Nanobody mutations at the surface of YaaA

YaaA is a bacterial protein involved in the response to peroxide stress. The site considered here combines loops with strand and helix residues, and it mixes hydrophobic and charged side chains.

Target sequence: MKKLLILSCGRRKRPNKGIIRAIDRYDGGWHRVVRKRVFSDDRIDDVDVVILSGRYGLISADYLIPYYEEQEPHRRLREKREEIHRSLRKLIETENYGEIYLLMGSEFKGVVDGAIPKSVDVVFCNGGYGEKMSHFIEWLHR

Starting nanobody: QVQLVESGGGLVQAGGSLRLSCAASGSLSDYDIVGWYRQAPGKQRELVAAILIGGIIVYADSVKGRFTLSRDNAKNTVYLQMNSLKPEDTAVYYCNVVGPLSYWGQGTQVTVSS

Computed backbone of the complex, before any changes:
């Protein structure tokens, strides 16, 4: 059964011209970790990766997006909450995930509250950066 | 859920041409982005060309003017016409579609000899 990894977007973006994958555009600490750990030369294929985007909704990490400025990504995500819920429910129903990892700050976790069926194991670490990193890497290799 | 099957790869001399095909088991119109990536040994997979939502086509700078991306919706097939091939184009080429998730084919090898 495949695993689902959900990242949030953020303010920091790489300035590359044109359109590039969302995982390459967003440049928060967790985006850099996921690029290194999941999207390296030996790409991990048993994890689907999606990003909560205040501009684009729930999108694949491979979705192609331009550079853009956003000062209030959390507020934009809250405004899209209903859309994100519909997209996420449909995705879970289609793919039948057993486990979903939320790699994001606690303020973003609230955006998906209520969208994930209780039958799905939701994984989230409330520790500091180092604890979150270790927890994620252990989960990724389970 | 969609199956993607690439074909048309092979060995070709520099300056030659190849046409890659990607046949989809379902409707390509269900996806916002359809295109091709490539990966050379020891390098990261890179975008070659994609058709975006709205029909806009983008190309990597290294292939502009030499490669042409097209699709045949009736056949659920995406094509990559590769002309003026260079040894630097040697890679495994992957078909990719992106909607709520991203799906990949198994890849087809293109080898360009000098």
């Amino acid at each position: 059964m495949k695993k689902l990894l959900i990242l949030s977007c953020g303010r920091r973006k790489r300035p590359n011209k044109g359109i590039i994958r969302a995982i390459d555009r967003y440049d928060g600490g967790w985006h850099r970790v996921v690029r290194k750990r999941v999207f390296s030369d030996d790409r991990i294929d048993d994890v689907d990766v999606v990003i909560l985007s205040g501009r684009y909704g729930l999108i694949s990490a491979d979705y192609l997006i331009p550079y853009y400025e956003e000062q209030e990504p959390h507020r934009r995500l809250r405004e899209k909450r209903e859309e994100i819920h519909r997209s996420l429910r449909k995705l879970i129903e289609t793919e039948n995930y057993g486990e979903i990892y939320l790699l994001m700050g606690s303020e973003f976790k609230g955006v998906v509250d209520g969208a994930i069926p209780k039958s799905v194991d939701v994984v989230f670490c409330n520790g500091g950066y180092g604890e979150k990193m270790s927890h994620f890497i252990e989960w990724l290799h389970r | 859920q969609v199956q993607l099957v690439e074909s048309g790869g092979g060995l070709v001399q520099a300056g030659g041409s190849l046409r890659l095909s990607c046949a989809a088991s379902g409707s390509l119109s269900d996806y916002d982005i359809v295109g091709w990536y490539r990966q050379a040994p020891g390098k990261q997979r890179e975008l070659v060309a994609a058709i975006l939502i709205g029909g806009i086509i983008v190309y990597a700078d290294s292939v502009k003017g030499r490669f042409t991306l097209s699709r045949d919706n009736a056949k659920n097939t995406v094509y990559l016409q590769m002309n003026s091939l260079k040894p630097e184009d040697t890679a495994v080429y992957y078909c990719n579609v992106v909607g709520p998730l991203s799906y990949w084919g198994q890849g087809t090898q293109v080898t360009v000899s000098s």

Numbering is sequential along each chain. Initially, binder D32, I33 and V98 gather around target Y63, and binder L52 lies against target I19 and L64. In CDR3, L101 rests on target D48, L91 and E95, while S102 and Y103 hydrogen-bond to target D62 and E95, respectively. Each round mutates the parent sequence, meaning the best nanobody so far, and is compared with it. All structures and outcomes are computed predictions, untested by experiment.

1. L52Y, V58W, G99Y and Y103A together rank far lower. No reliable binding arrangement emerges, so contacts cannot explain the result, although alanine necessarily gives up the side-chain hydrogen bond from Y103 to target E95.

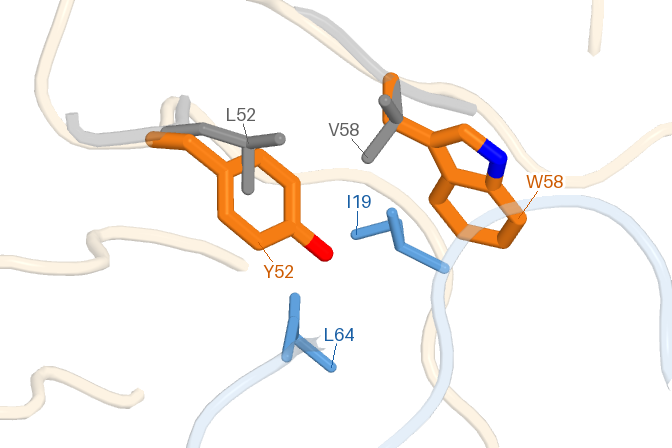
L52Y and V58W overlaid on the earlier pose near target I19 and L64, with old side chains gray, new ones orange and target residues blue. Only one of the repeated predictions is pictured each time, with dashes for its possible hydrogen bonds; only those that persist from model to model count as bonds in the text.

2. I33L with Y103E is predicted to impair binding severely. The variant cannot be placed with confidence. One possible cause is repulsion, since glutamate replaces a hydrogen-bond partner of the acidic target residue E95.

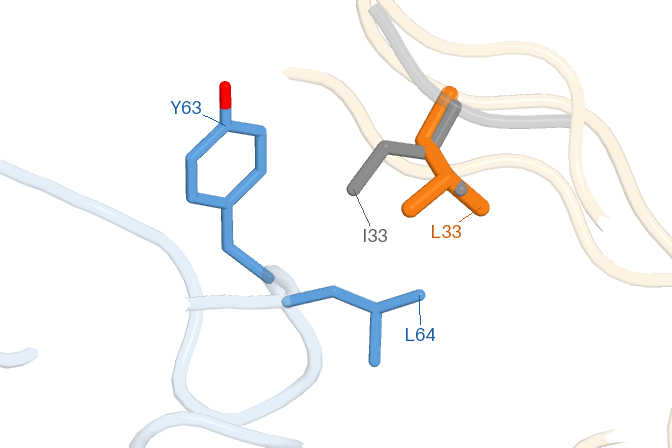
I33L beside target Y63 and L64.

3. The predicted effect of V58I with S102H is strongly negative. In the parent sequence, V58 has no stable target contact, whereas S102 bonds to target D62. Histidine may fit poorly there, but the modelled complex is too uncertain to tell.

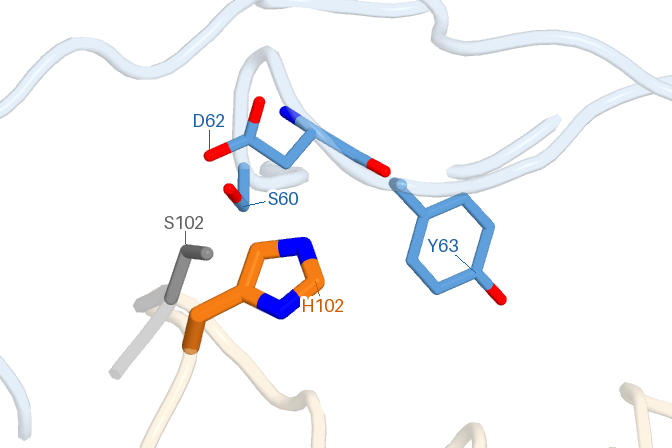
S102H with target S60, D62 and Y63.

4. I33Y and G99Q come out far behind in the prediction. Both enlarge residues next to target Y63, which suggests crowding, though there is no dependable structure to confirm it.

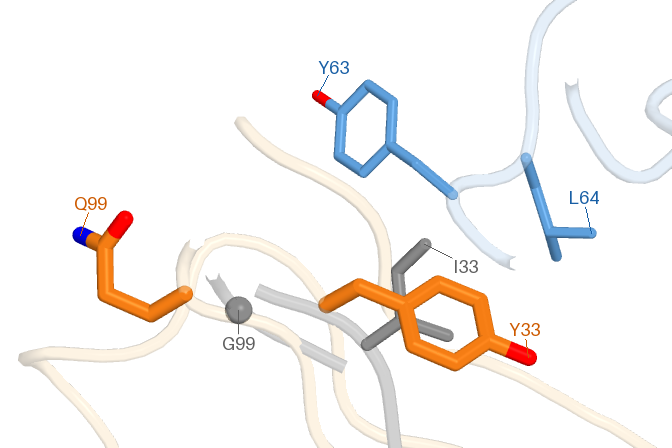
I33Y and G99Q near target Y63 and L64.

5. P100A with L101I ranks higher, and both enter the parent sequence. Like proline, A100 only grazes target V50, I59, S60 and L91, and I101 keeps the leucine's partners. Framework Q44 gains contact with target S40, but the local contacts leave the improvement unexplained.

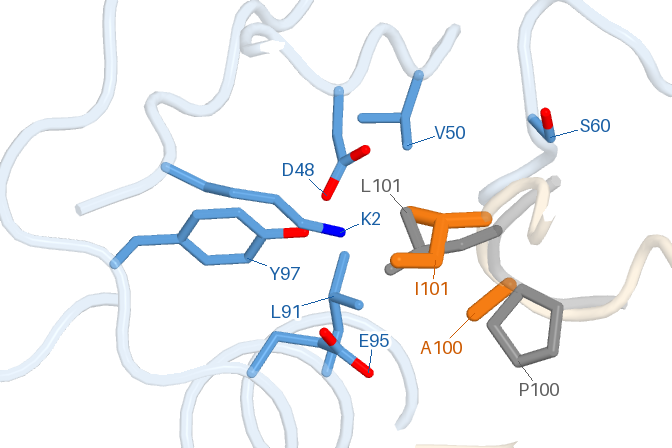
P100A and L101I among target D48, V50, S60, L91 and E95.

6. D32N with I56E ranks lower. N32 still leans on target Y63 but lacks the aspartate's hydrogen bond, and binder Q44 loses target S40. Position 56 makes no lasting contact before or after, so these losses are a plausible cause.

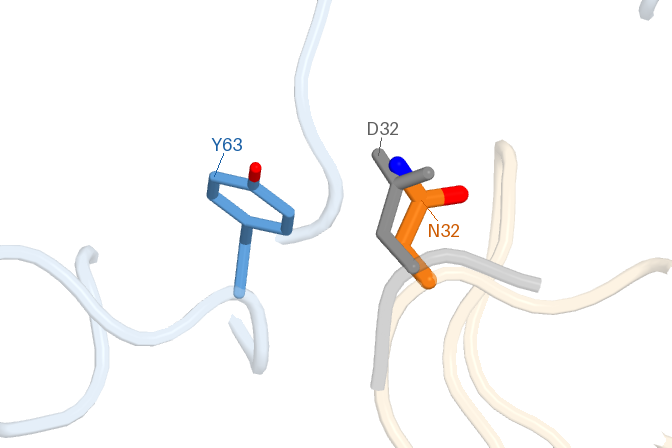
D32N next to target Y63.

7. I56E paired with A100T is predicted to improve binding, and both are carried forward. E56 still has no stable partner, but T100 now nestles against target L58 and L91. The backbones of binder G99 and T100 hydrogen-bond to that of target S60, to which binder S102 also bonds. Threonine is branched near the backbone and favors extended conformations, so it may help CDR3 pair with this target strand.

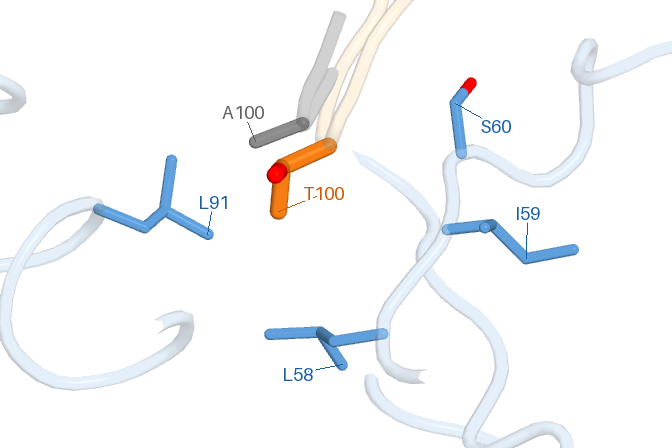
A100T with target L58, I59, S60 and L91.

8. D32N, I33A, V34H and L52M come out ahead in the prediction and join the parent sequence. N32 again lacks the hydrogen bond to target Y63, but now touches target L64 and bonds to its backbone. A33 keeps only target L64, M52 reaches target I19 as well as L64, and position 34 remains without steady contact. Elsewhere, binder Q1 and S29 bond to target T94 and K90, while binder Y103 and W104 lose some packing. The smaller A33 may let N32 settle differently than in round 6, though no mutation can be credited alone.

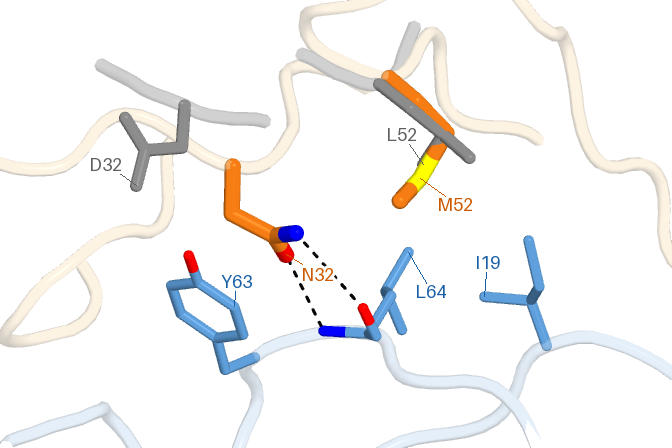
D32N and L52M near target I19, Y63 and L64.

9. S29N with I101L ranks about level, leaving the parent sequence unchanged. N29 retains the hydrogen bond to target K90, and L101 meets the same residues as isoleucine. Binder W104 regains target R43, perhaps offsetting lost links to target D45 and S60.

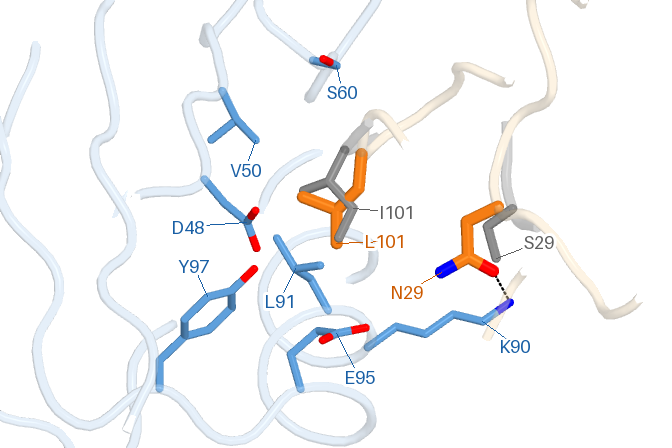
S29N and I101L with target D48, K90, L91 and E95.

10. For N32D with T100I, the predicted effect is strongly negative. D32 loses target L64 without recovering its former hydrogen bond to Y63. I100 keeps threonine's contacts and adds target S87, but binder S29 and G99 lose their bonds to target K90 and S60. The extra hydrophobic contact apparently cannot compensate.

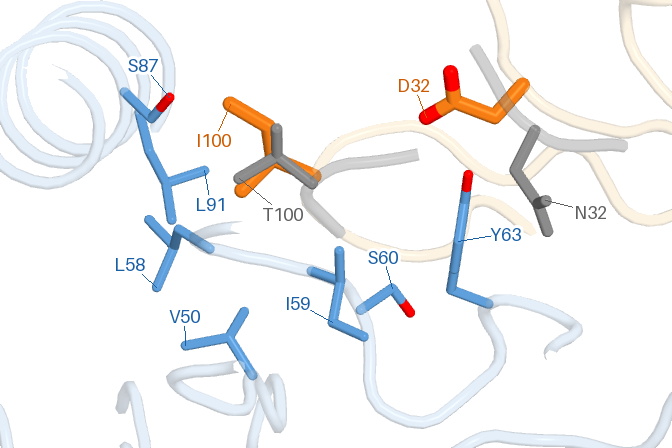
N32D and T100I near target L58, S60, Y63, S87 and L91.

11. V98R with S102T ranks far lower. Both original residues sit against target D62, where larger side chains may be hard to accommodate. Without a trustworthy pose, this remains conjecture.

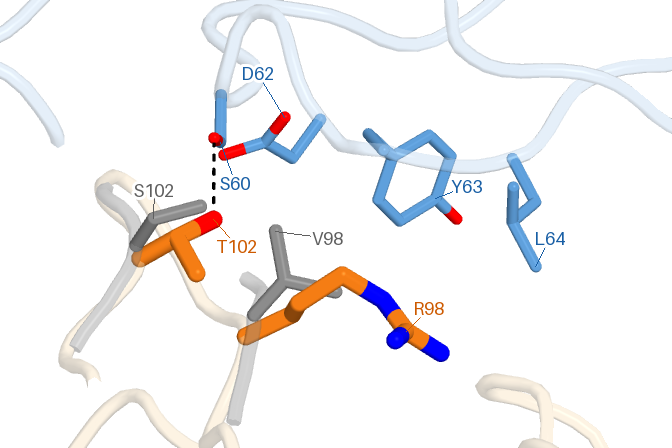
V98R and S102T beside target S60, D62, Y63 and L64.

12. S29T and T100F come out behind in the prediction. The phenylalanine extends to target S87 and K90, while T29 loses the hydrogen bond to K90. Binder Q1 also loses its bond to target T94, and N32 its packing against target L64. The ring may gain its contacts by displacing others.

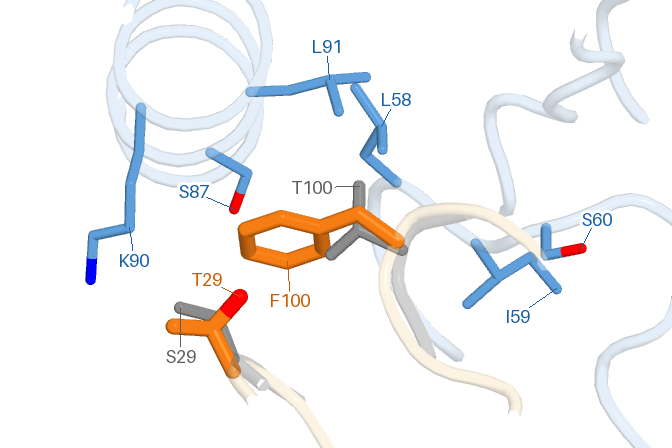
S29T and T100F among target L58, S87, K90 and L91.

13. N32T with S102N is predicted to impair binding greatly. The replaced residues supply hydrogen bonds to target L64, S60 and D62. Polarity alone may be insufficient to preserve these, but the variant's placement is too doubtful to show its contacts.

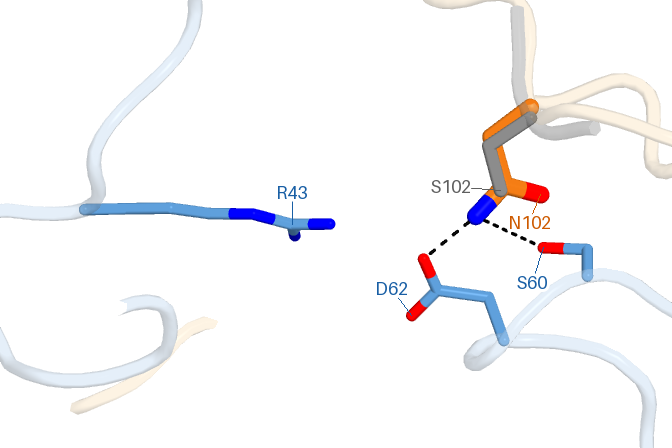
S102N near target R43, S60 and D62.

14. E56W with T100K ranks far lower. The nanobody adopts a different pose, in which K100 has no stable contact and W56 covers target L58, I59, S87, K90 and L91. This partly hydrophobic patch plausibly accepts tryptophan more readily than a charged lysine, at the expense of the original arrangement.

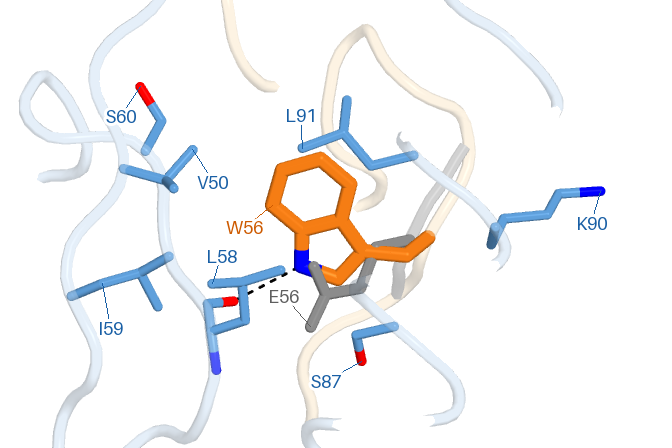
E56W near target L58, I59, S87, K90 and L91, with the old binder overlaid on the new pose.

15. S29M, A33R, G99S and T100M fall far behind in the prediction. R33 gains a bond to the backbone of target D62 and M100 reaches target S87, but M29 loses target K90 and S99 no longer pairs with target S60. Framework contacts with target R21, D41 and T94 also disappear, suggesting a wider disturbance.

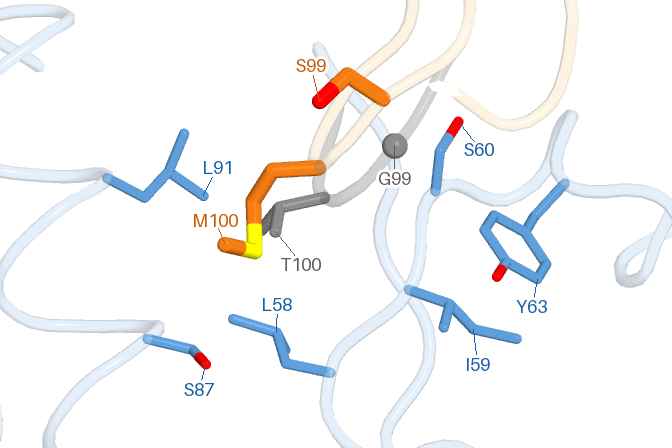
G99S and T100M with target L58, S60, Y63, S87 and L91.

16. D30V with I101Y has a negative predicted effect. The tyrosine adds hydrogen bonds to target K2, D48 and E95, while V30 gives up only marginal contacts. However, binder S29 loses target K90, and binder R45 loses its salt bridge to target D45. These losses may outweigh the new bonds.

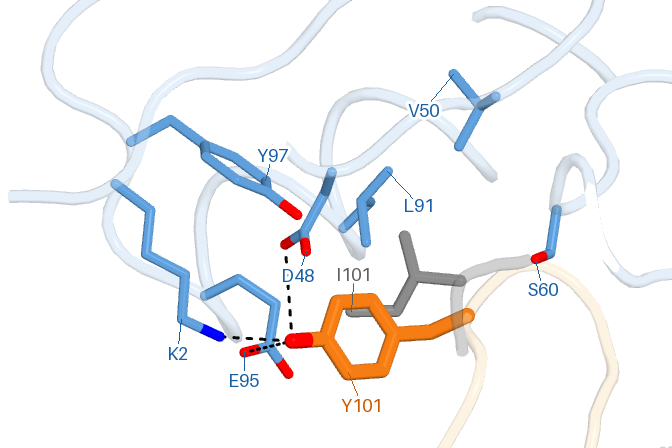
I101Y among target K2, D48, L91 and E95.

17. N32K, A33L, G99I and I101V rank far lower. K32 loses target L64, I99 loses the backbone bond to target S60, and the shorter V101 no longer reaches target E95. Gains that include a salt bridge from binder D30 to target K90 seem insufficient to compensate.

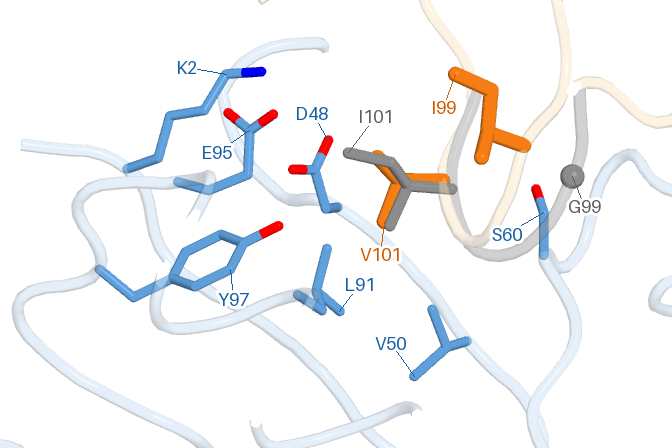
G99I and I101V near target D48, S60, L91 and E95.

18. V98T with S102R is predicted to impair binding sharply. T98 loses target Y63. R102 exchanges serine's hydrogen bonds for a salt bridge to target D62, but also brings its positive charge near target R43. That repulsion may contribute to the loss of framework links to target D41 and D45.

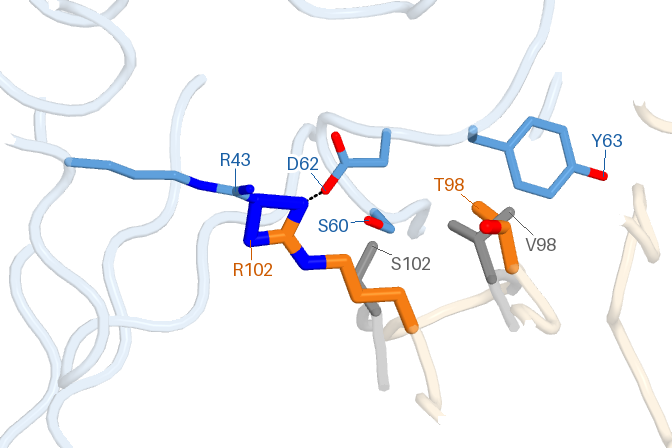
V98T and S102R beside target R43, S60, D62 and Y63.

The best design overall comes from round 8. It carries D32N, I33A, V34H, L52M, I56E, P100T and L101I, ranks far higher than the start, and has a confidently predicted interface.

Final nanobody: QVQLVESGGGLVQAGGSLRLSCAASGSLSDYNAHGWYRQAPGKQRELVAAIMIGGEIVYADSVKGRFTLSRDNAKNTVYLQMNSLKPEDTAVYYCNVVGTISYWGQGTQVTVSS

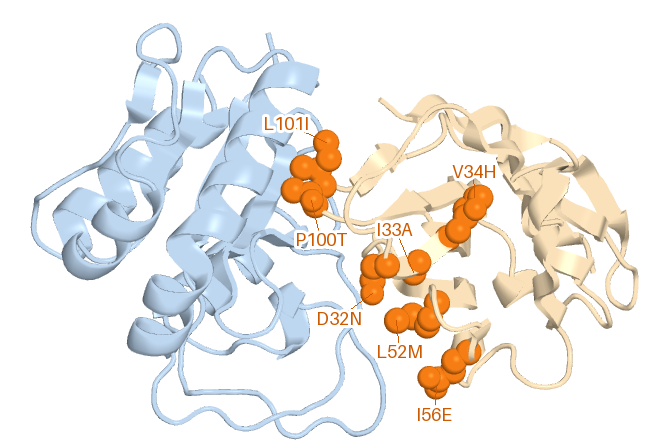
The final complex, with the target pale blue, the binder pale orange and side chains that differ from the start as orange spheres.

The predictions favor a CDR3 that pairs with the backbone of target S60. This involves glycine at 99, a compact threonine at 100 against target L58 and L91, and a small serine at 102 bonding to target S60 and D62. Alongside these, they favor valine at 98, isoleucine or leucine at 101, and tyrosine at 103 facing target E95. Binder N32, A33 and M52 together suit the patch around target I19, Y63 and L64, supported by serine or asparagine at 29 and by framework Y37, Q39, Q44 and R45.

Because the mutations come in combinations, these individual preferences are inferences. With that caution, the predictions disfavor enlarging binder positions 99, 100 or 102, placing bulky residues at 33, and adding positive charge near target R43. Extra local contacts repeatedly accompany a lower rank when existing hydrogen bonds are lost.